Designing a nanobody against a SUI1 family translation initiation factor

The target is a translation initiation factor SUI1 family protein from Parabasalia, possibly a single domain of it: MSADPFKDADLPEDPFDDKDDPTVGVISEPVNEVHIRIQQRNGKKCLTLVQGLPPKLNLKKVMQYFKKNFCCNGTIVEDDAAGRVLQLTGDQRKVIADFLINEKICRKEQVKIHGVL

The starting binder is a nanobody, numbered sequentially along its chain: QVQLVESGGGLVQAGGSLRLSCAASGRPIDDFTMGWFRQAPGKERDIVAAIRRFTDAPYYADSVKGRFTISRDNAKNTVYLQMNSLKPEDTAVYYCNAGETLGPDYFIPHSWGQGTQVTVSS

In silico complex, binder last:
Amino acid sequence: MSADPFKDADLPEDPFDDKDDPTVGVISEPVNEVHIRIQQRNGKKCLTLVQGLPPKLNLKKVMQYFKKNFCCNGTIVEDDAAGRVLQLTGDQRKVIADFLINEKICRKEQVKIHGVL
Amino acid sequence: QVQLVESGGGLVQAGGSLRLSCAASGRPIDDFTMGWFRQAPGKERDIVAAIRRFTDAPYYADSVKGRFTISRDNAKNTVYLQMNSLKPEDTAVYYCNAGETLGPDYFIPHSWGQGTQVTVSS
């Protein structure tokens, strides 16, 4: 793909590369895992459930983005034990995992996809 | 289809402060990772700071860490750069950018403002 419209701006390839973050190498917070699961609804219908998302994440904006861009519906459920759970129609496990990694919301090793792909 | 207008530049003495504003129209700024870039005479445009669209996580270039703060006000559709402890080396045209992340290692600038001049005298 050669469609970088701003190549003449002489920018770094990724200004969000965490290698230059001065806090890299300081591990003072628990490692949080994000779990992505399938819940069977009826017949051939399913829900994708996402647990363990970072508390700072704007889930309302994320849900709006998914509905607009991936032709799905969903809701956000708040549970005392499980925290905020993102529920999406259909099997969105790969799409969600890729989104979380690409937007630097999670690192690849934090994302756990469950069930048969 | 997002239009960006920078303001707040000017002449300031070393050690002083300025606050830059980037007002957006056409689309909400929280659709984008918003960034500030600067270009000194005879140099290439360099990133200064950015704020990610879903997390509000900030990024700062090493040369400005601890002195500059990026923020966003979605109600006003505006991004700010608070610049403190300014140095003559900060003299540049400052540009606002609305961009997108395409992958784990890529930031793609999408739309640029016209720039605002910041001059820091000794």
């Amino acid at each position: 793909m050669s469609a970088d419209p701003f190549k003449d701006a002489d920018l770094p390839e990724d200004p969000f590369d965490d290698k230059d973050d001065p806090t890299v190498g300081v591990i003072s917070e628990p490692v949080n895992e994000v779990h992505i699961r399938i819940q069977q609804r009826n017949g051939k219908k399913c829900l994708t459930l996402v647990q363990g998302l970072p508390p700072k994440l704007n889930l309302k904006k994320v849900m709006q983005y998914f509905k607009k861009n991936f032709c799905c519906n969903g809701t956000i459920v708040e549970d005392d034990a499980a925290g905020r759970v993102l529920q999406l129609t259909g099997d969105q496990r790969k799409v969600i995992a890729d989104f979380l990694i690409n937007e630097k919301i999670c690192r690849k090793e934090q994302v756990k996809i469950h069930g048969v792909l | 289809q997002v239009q960006l207008v920078e303001s707040g530049g000017g002449l300031v003495q070393a050690g002083g402060s300025l606050r830059l504003s980037c007002a957006a129209s056409g689309r909400p700024i929280d659709d984008f990772t918003m960034g500030w870039f600067r270009q000194a005479p005879g140099k290439e445009r360099d990133i200064v700071a950015a704020i990610r669209r879903f997390t509000d996580a900030p990024y700062y270039a090493d040369s400005v860490k601890g002195r500059f703060t990026i923020s966003r006000d979605n109600a006003k559709n505006t991004v700010y750069l608070q610049m403190n402890s300014l140095k003559p080396e900060d003299t540049a045209v400052y540009y606002c950018n609305a961009g997108e992340t395409l992958g784990p290692d890529y930031f793609i600038p999408h739309s640029w403002g016209q720039g605002t001049q910041v001059t820091v005298s000794s």

All structures and binding changes here come from a computer model of the interface, and none is measured.

The first design mutates the binder's F to K at position 54, in CDR2. In simulations, this variant is predicted to bind far less favorably than the template, meaning the best design so far, here the starting one. F54 packs against target K61, V62, Y65, F99, E103 and I105, and makes a backbone hydrogen bond with N58. With lysine, the model cannot place the binder reliably. A charged, flexible chain is probably a poor substitute for a ring in this largely hydrophobic pocket.

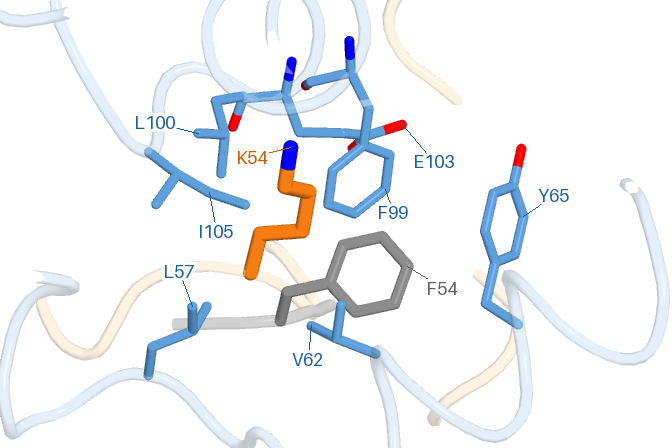
F to K at position 54, overlaid on the template's pose near target V62, Y65 and F99, with the old side chain gray, the new one orange and target residues blue. Throughout, dashed lines are the polar contacts of just the one model drawn; the text counts only contacts that most of the models share.

Next come D to N at position 31, in CDR1, and I to F at position 51, in CDR2. Upon these mutations, the complex is predicted to form far less readily. D31 has a salt bridge with target K61, while I51 only grazes target F16. The variant has no dependable placement, and the lost charge and added bulk cannot be judged separately.

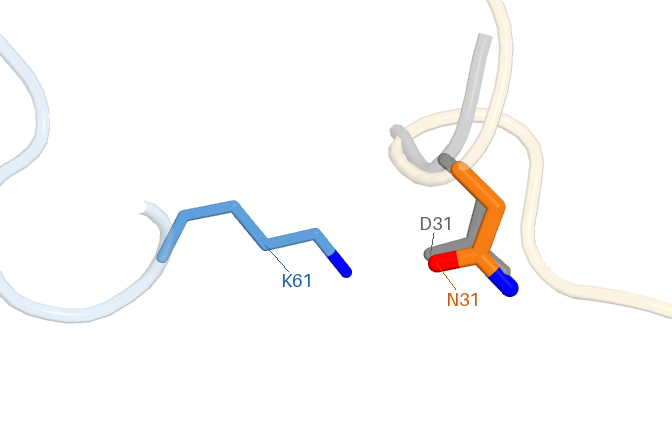
D to N at position 31, overlaid on the template's pose near target K61.

With Y to D at position 59, in CDR2, and P to V at position 104, in CDR3, the variant looks like a worse binder than the template in the model. Y59 rests on target P15 and F16, and binder P104 brushes target D14, N102 and K104. The new arrangement is uncertain. Aspartate may suit that nonpolar patch poorly, but removing proline could also loosen CDR3.

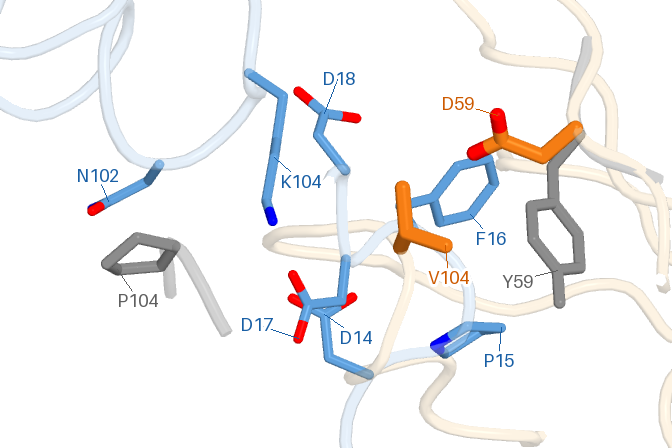
Y to D at position 59 and P to V at position 104, overlaid on the template's pose near target D14, P15, F16 and K104.

After D to E at position 30, in CDR1, and F to L at position 54, predicted binding is much weaker. D30 packs against target K61 and forms a salt bridge with it, and F54 occupies the pocket alongside. Although the mutations preserve charge and hydrophobicity respectively, no reliable complex emerges. Shape may matter at either position.

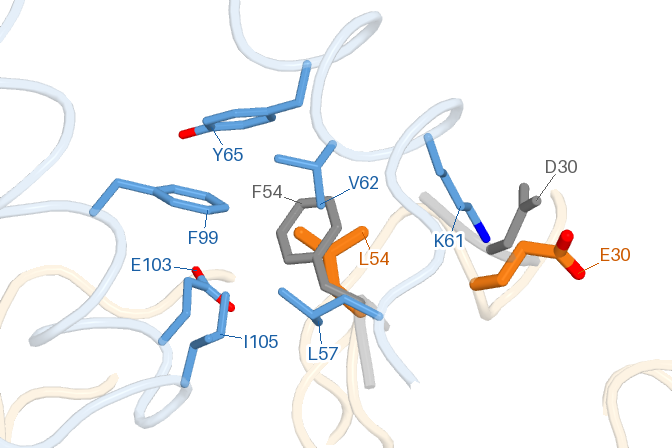
F to L at position 54 and D to E at position 30, with target K61, V62, Y65 and F99.

When you put Y to E at position 106 and F to W at position 107 into CDR3, predicted affinity rises. Position 106 has no lasting contact before or after. F107 only grazes target F16, whereas W107 packs against target D4, and the binder shifts on the target. The larger ring may help engage the target's N-terminal loop, though its effect is not isolated. Both mutations enter the template.

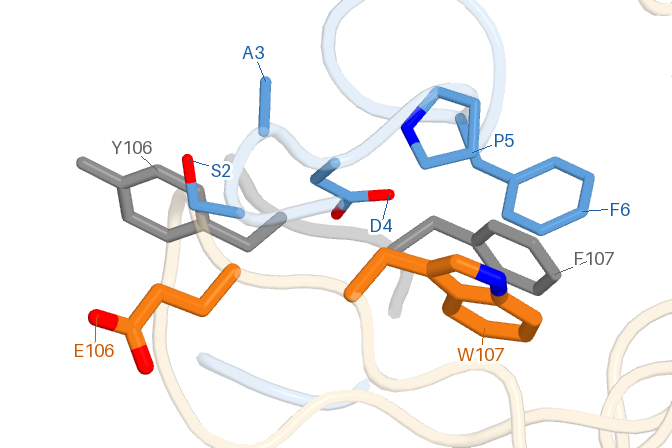
F to W at position 107 and Y to E at position 106, with the old binder overlaid on the new pose near target residues S2 to F6.

For this binder, T to M at position 101, in CDR3, is predicted to hinder binding. T101 packs against target N102, but methionine finds no stable partner. The binder moves, and F54 loses contact with target I105. The longer side chain may not fit where threonine does.

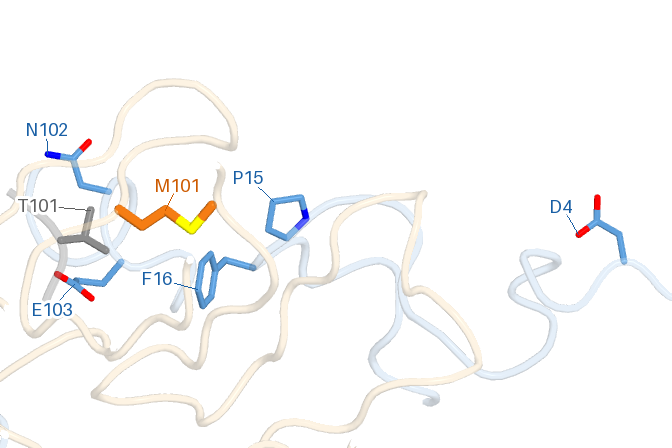
T to M at position 101, with target N102 and E103.

The next design combines E to Y at position 106 with H to K at position 110, both in CDR3. In simulations, its predicted binding is less favorable than the template's. Neither original residue holds a steady contact, nor does K110, and Y106 only skims target D14. The binder shifts, but these contacts do not explain the loss.

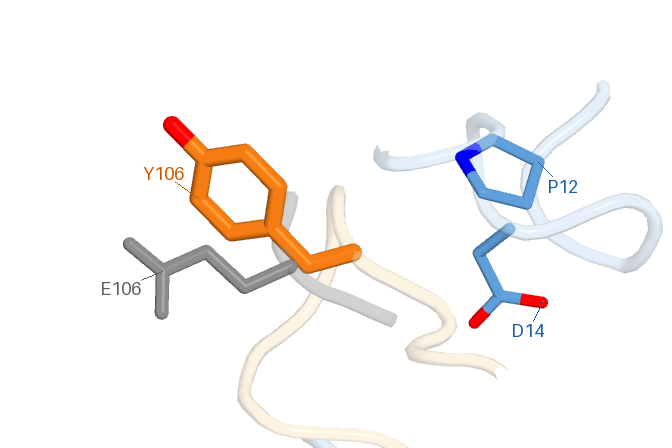
E to Y at position 106, with the old binder overlaid on the new pose near target P12 and D14.

Upon R to Y at position 53, in CDR2, the modelled complex forms less readily. R53 makes a salt bridge with target E103. Tyrosine instead packs against target K61 and gains a backbone hydrogen bond to it. As the binder shifts, D31 loses its salt bridge with K61, and R52 leaves target K104. The new contacts apparently do not repay those lost.

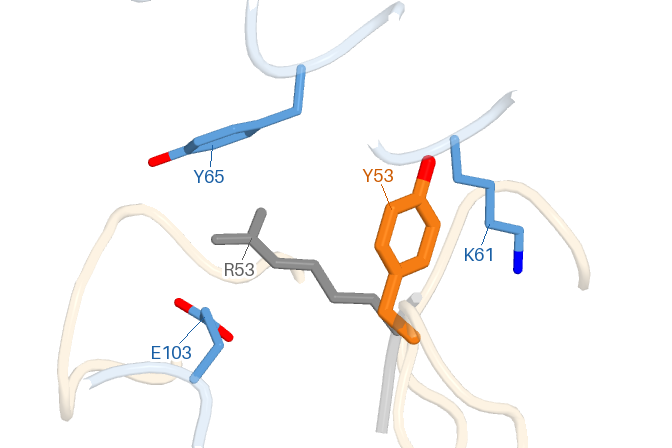
R to Y at position 53, with target K61, Y65 and E103.

A variant with Y to L at position 59 and P to Y at position 109, in CDR3, looks like neither a better nor a worse binder in the model. In the current template, Y59 lies against target A9, and P109 has no consistent contact. L59 packs on target F6 and Y109 on target P5, while binder W107 gains a backbone hydrogen bond with target S2. Extra contacts do not guarantee a gain, and the template stays.

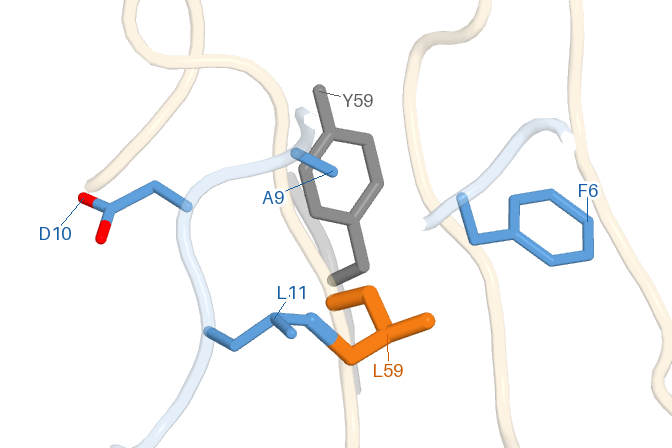
Y to L at position 59, with target F6, A9, D10 and L11.

Binding after F to A at position 54 and P to N at position 104 is predicted to be much weaker. F54 fills its pocket, whereas binder P104 only brushes target N102 and K104. The variant cannot be placed with confidence. Alanine would leave the pocket mostly empty, the likelier cause, although the proline mutation may contribute.

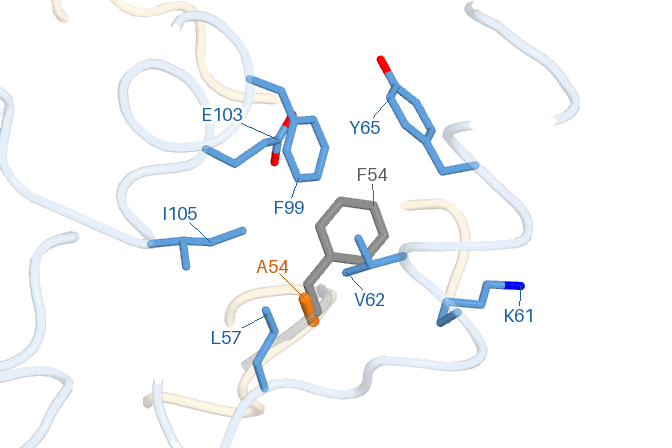
F to A at position 54, overlaid on the template's pose near target V62, Y65, F99 and I105.

When you put T to A at position 101 into the binder, predicted affinity holds, so the template is unchanged. Threonine's packing against target N102 gives way to a light touch on target E103, and binder D30 gains a backbone hydrogen bond to target K61. That packing seems dispensable, which suggests that methionine's trouble here is its size.

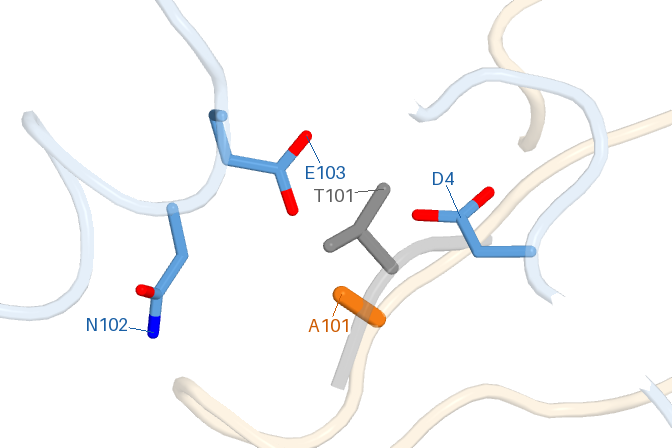
T to A at position 101, with target D4, N102 and E103.

For this binder, A to F at position 50 together with R to Y at position 52, both in CDR2, is expected to hinder binding. A50 packs against target F6, a contact F50 does not keep. Y52 retains arginine's packing on target K104 and adds target E103, and the binder repositions. Position 50 may lack room for a ring, but either mutation could be responsible.

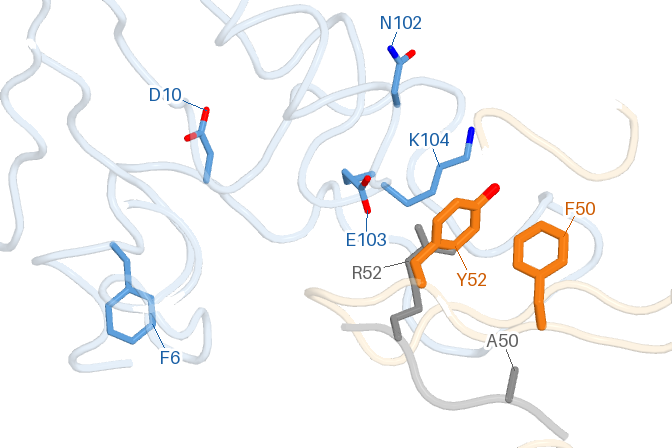
R to Y at position 52 and A to F at position 50, with target F6, E103 and K104.

In simulations, the variant with F to D at position 54 is predicted to bind far less favorably than the template. The ring that packs against target V62, Y65 and F99 is gone, and the model finds no trustworthy arrangement. Aspartate is short and costly to bury. Since lysine also fares badly alone, the pocket seems to want nonpolar bulk over either charge.

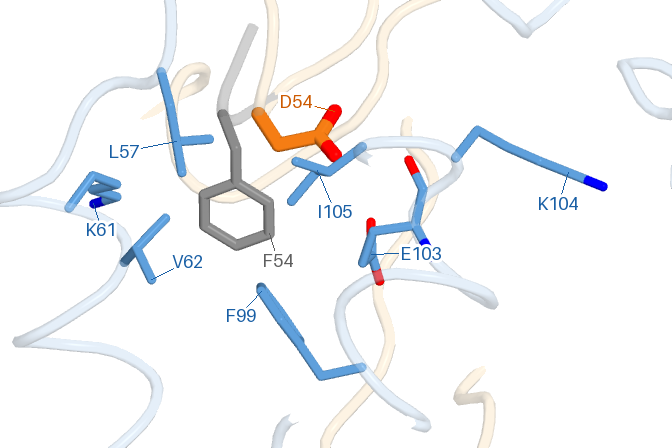
F to D at position 54, overlaid on the template's pose near target K61, V62, F99 and E103.

Upon Y to F at position 59 and P to M at position 104, the complex is predicted to form less readily. F59 keeps tyrosine's contact with target A9 and adds target F6, while M104 loses proline's faint contacts with target N102 and K104. The packing does not account for the decline. The missing hydroxyl or a more flexible CDR3 might.

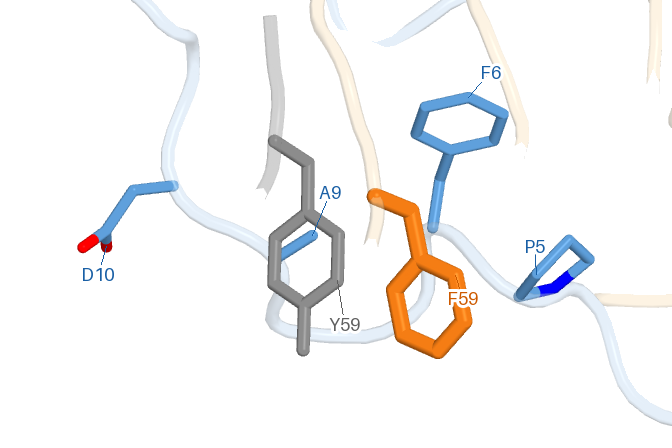
Y to F at position 59, with target P5, F6, A9 and D10.

The variant with D to W at position 30 and F to M at position 54 looks like a far worse binder in the model. It removes both D30's salt bridge with target K61 and the ring in the pocket, and yields no reliable placement. Methionine is hydrophobic but lacks a flat face. Like leucine, though, it is tested only alongside a mutation at position 30.

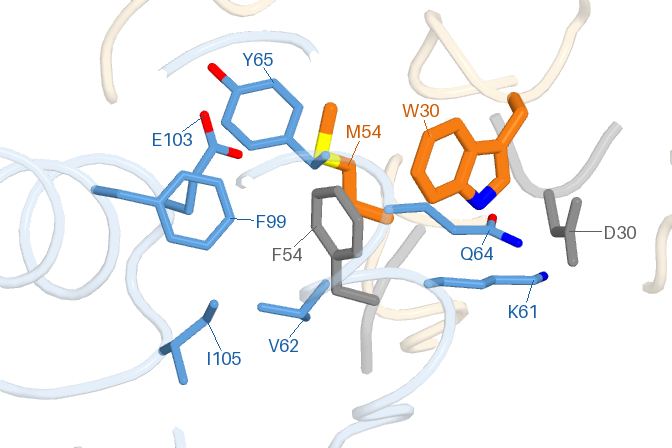
F to M at position 54 and D to W at position 30, with target K61, V62, Y65 and F99.

After R to K at position 53, predicted binding is weaker. Lysine keeps the positive charge but loses the salt bridge with target E103, and only skims target K61. Tyrosine loses that bridge too, so arginine's reach and broad charged tip are probably what suit this position.

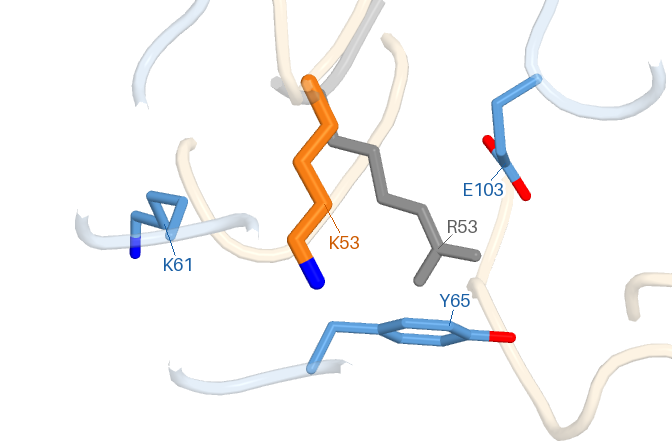
R to K at position 53, with target K61, Y65 and E103.

When you put R to F at position 52 into the binder, predicted affinity rises. Phenylalanine keeps the packing on target K104 and adds target P12. Binder D30 and R53 gain backbone hydrogen bonds to target K61, although D31 loses its salt bridge there. A neutral ring plausibly lies along lysine's hydrocarbon chain without the repulsion that arginine brings. This design becomes the template.

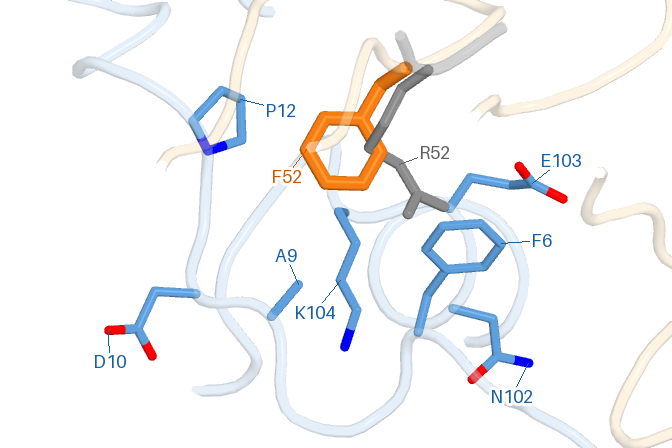
R to F at position 52, with target P12, E103 and K104.

For this binder, T to R at position 33, in CDR1, with G to M at position 103, in CDR3, is predicted to hinder binding. R33 keeps threonine's packing on target F6 and adds a salt bridge with target D4, packing on E103 and a hydrogen bond to the backbone of N102. Binder position 103 has no steady contact either way. However, the binder shifts, breaking the backbone hydrogen bonds from D30 to target K61 and from F54 to target N58. These losses may outweigh the local gains.

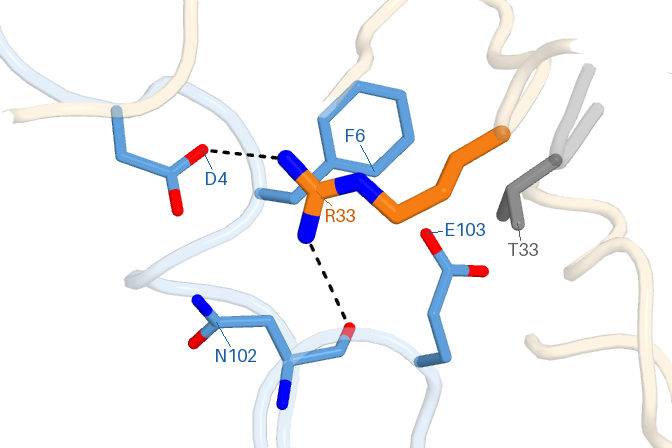
T to R at position 33, with target D4, F6, N102 and E103.

The next design has A to S at position 57, in CDR2, and G to N at position 99, in CDR3. In simulations, it is predicted to bind more favorably than the template. A57 packs against target P12, whereas S57 only brushes target K56. Binder G99 hardly reaches target F6, but N99 packs against it, while W107 loses its own contact with F6. Asparagine may fill a gap beside that ring, though the pair is not tested separately. Both mutations are kept.

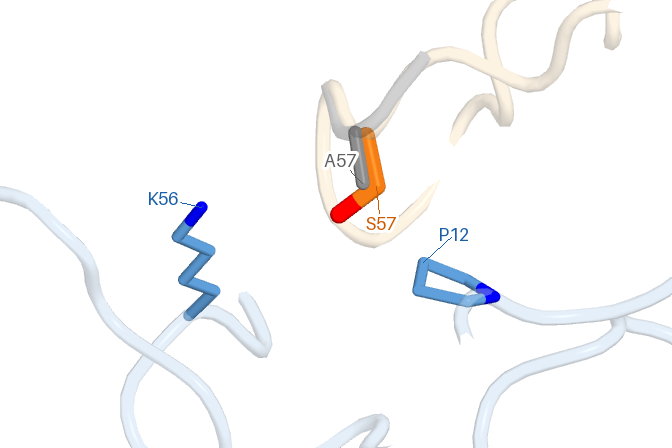
A to S at position 57, with target P12 and K56.

This is the best design overall, predicted to bind far better than the start and with a confidently modelled interface. It carries R to F at position 52, A to S at 57, G to N at 99, Y to E at 106 and F to W at 107: QVQLVESGGGLVQAGGSLRLSCAASGRPIDDFTMGWFRQAPGKERDIVAAIFRFTDSPYYADSVKGRFTISRDNAKNTVYLQMNSLKPEDTAVYYCNANETLGPDEWIPHSWGQGTQVTVSS

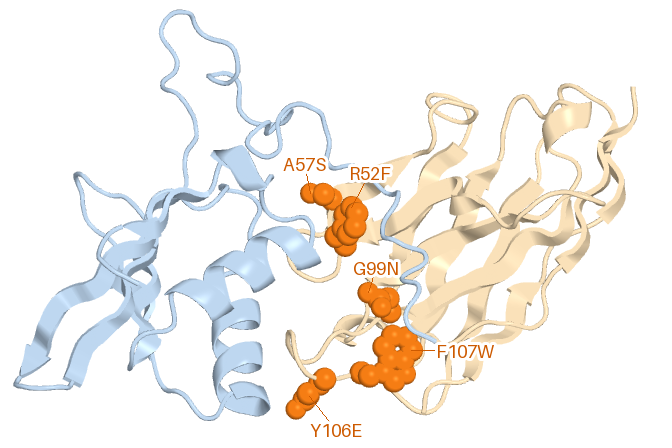
The final complex, with the target pale blue, the binder pale orange and side chains that differ from the start as orange spheres.

The predictions favor, above all, phenylalanine at binder position 54, packed against target K61, V62, Y65, F99 and E103, with its backbone bonded to N58. Every variant that replaces it fares far worse. Beside it, they favor arginine at 53 to pair with target E103, and phenylalanine over arginine at 52, against target K104. Aspartate at 30 keeps its salt bridge with target K61, though it is never mutated alone.

A second patch holds the target's N-terminal loop. Binder T33, F37, I47, A50, N97 and N99 surround target F6, while F37, H110 and W112 meet P5, and Y59 covers A9 and D10. Compact side chains appear to suit positions 33 and 50. The pairs E106 with W107 and S57 with N99 are favored, without clear credit to either member.

The predictions argue against a charge at binder position 54, lysine or tyrosine at 53 and a long side chain at 101, and more tentatively against replacing P104. They also discourage chasing new contacts that disturb the binder's hold around target N58, K61 and E103.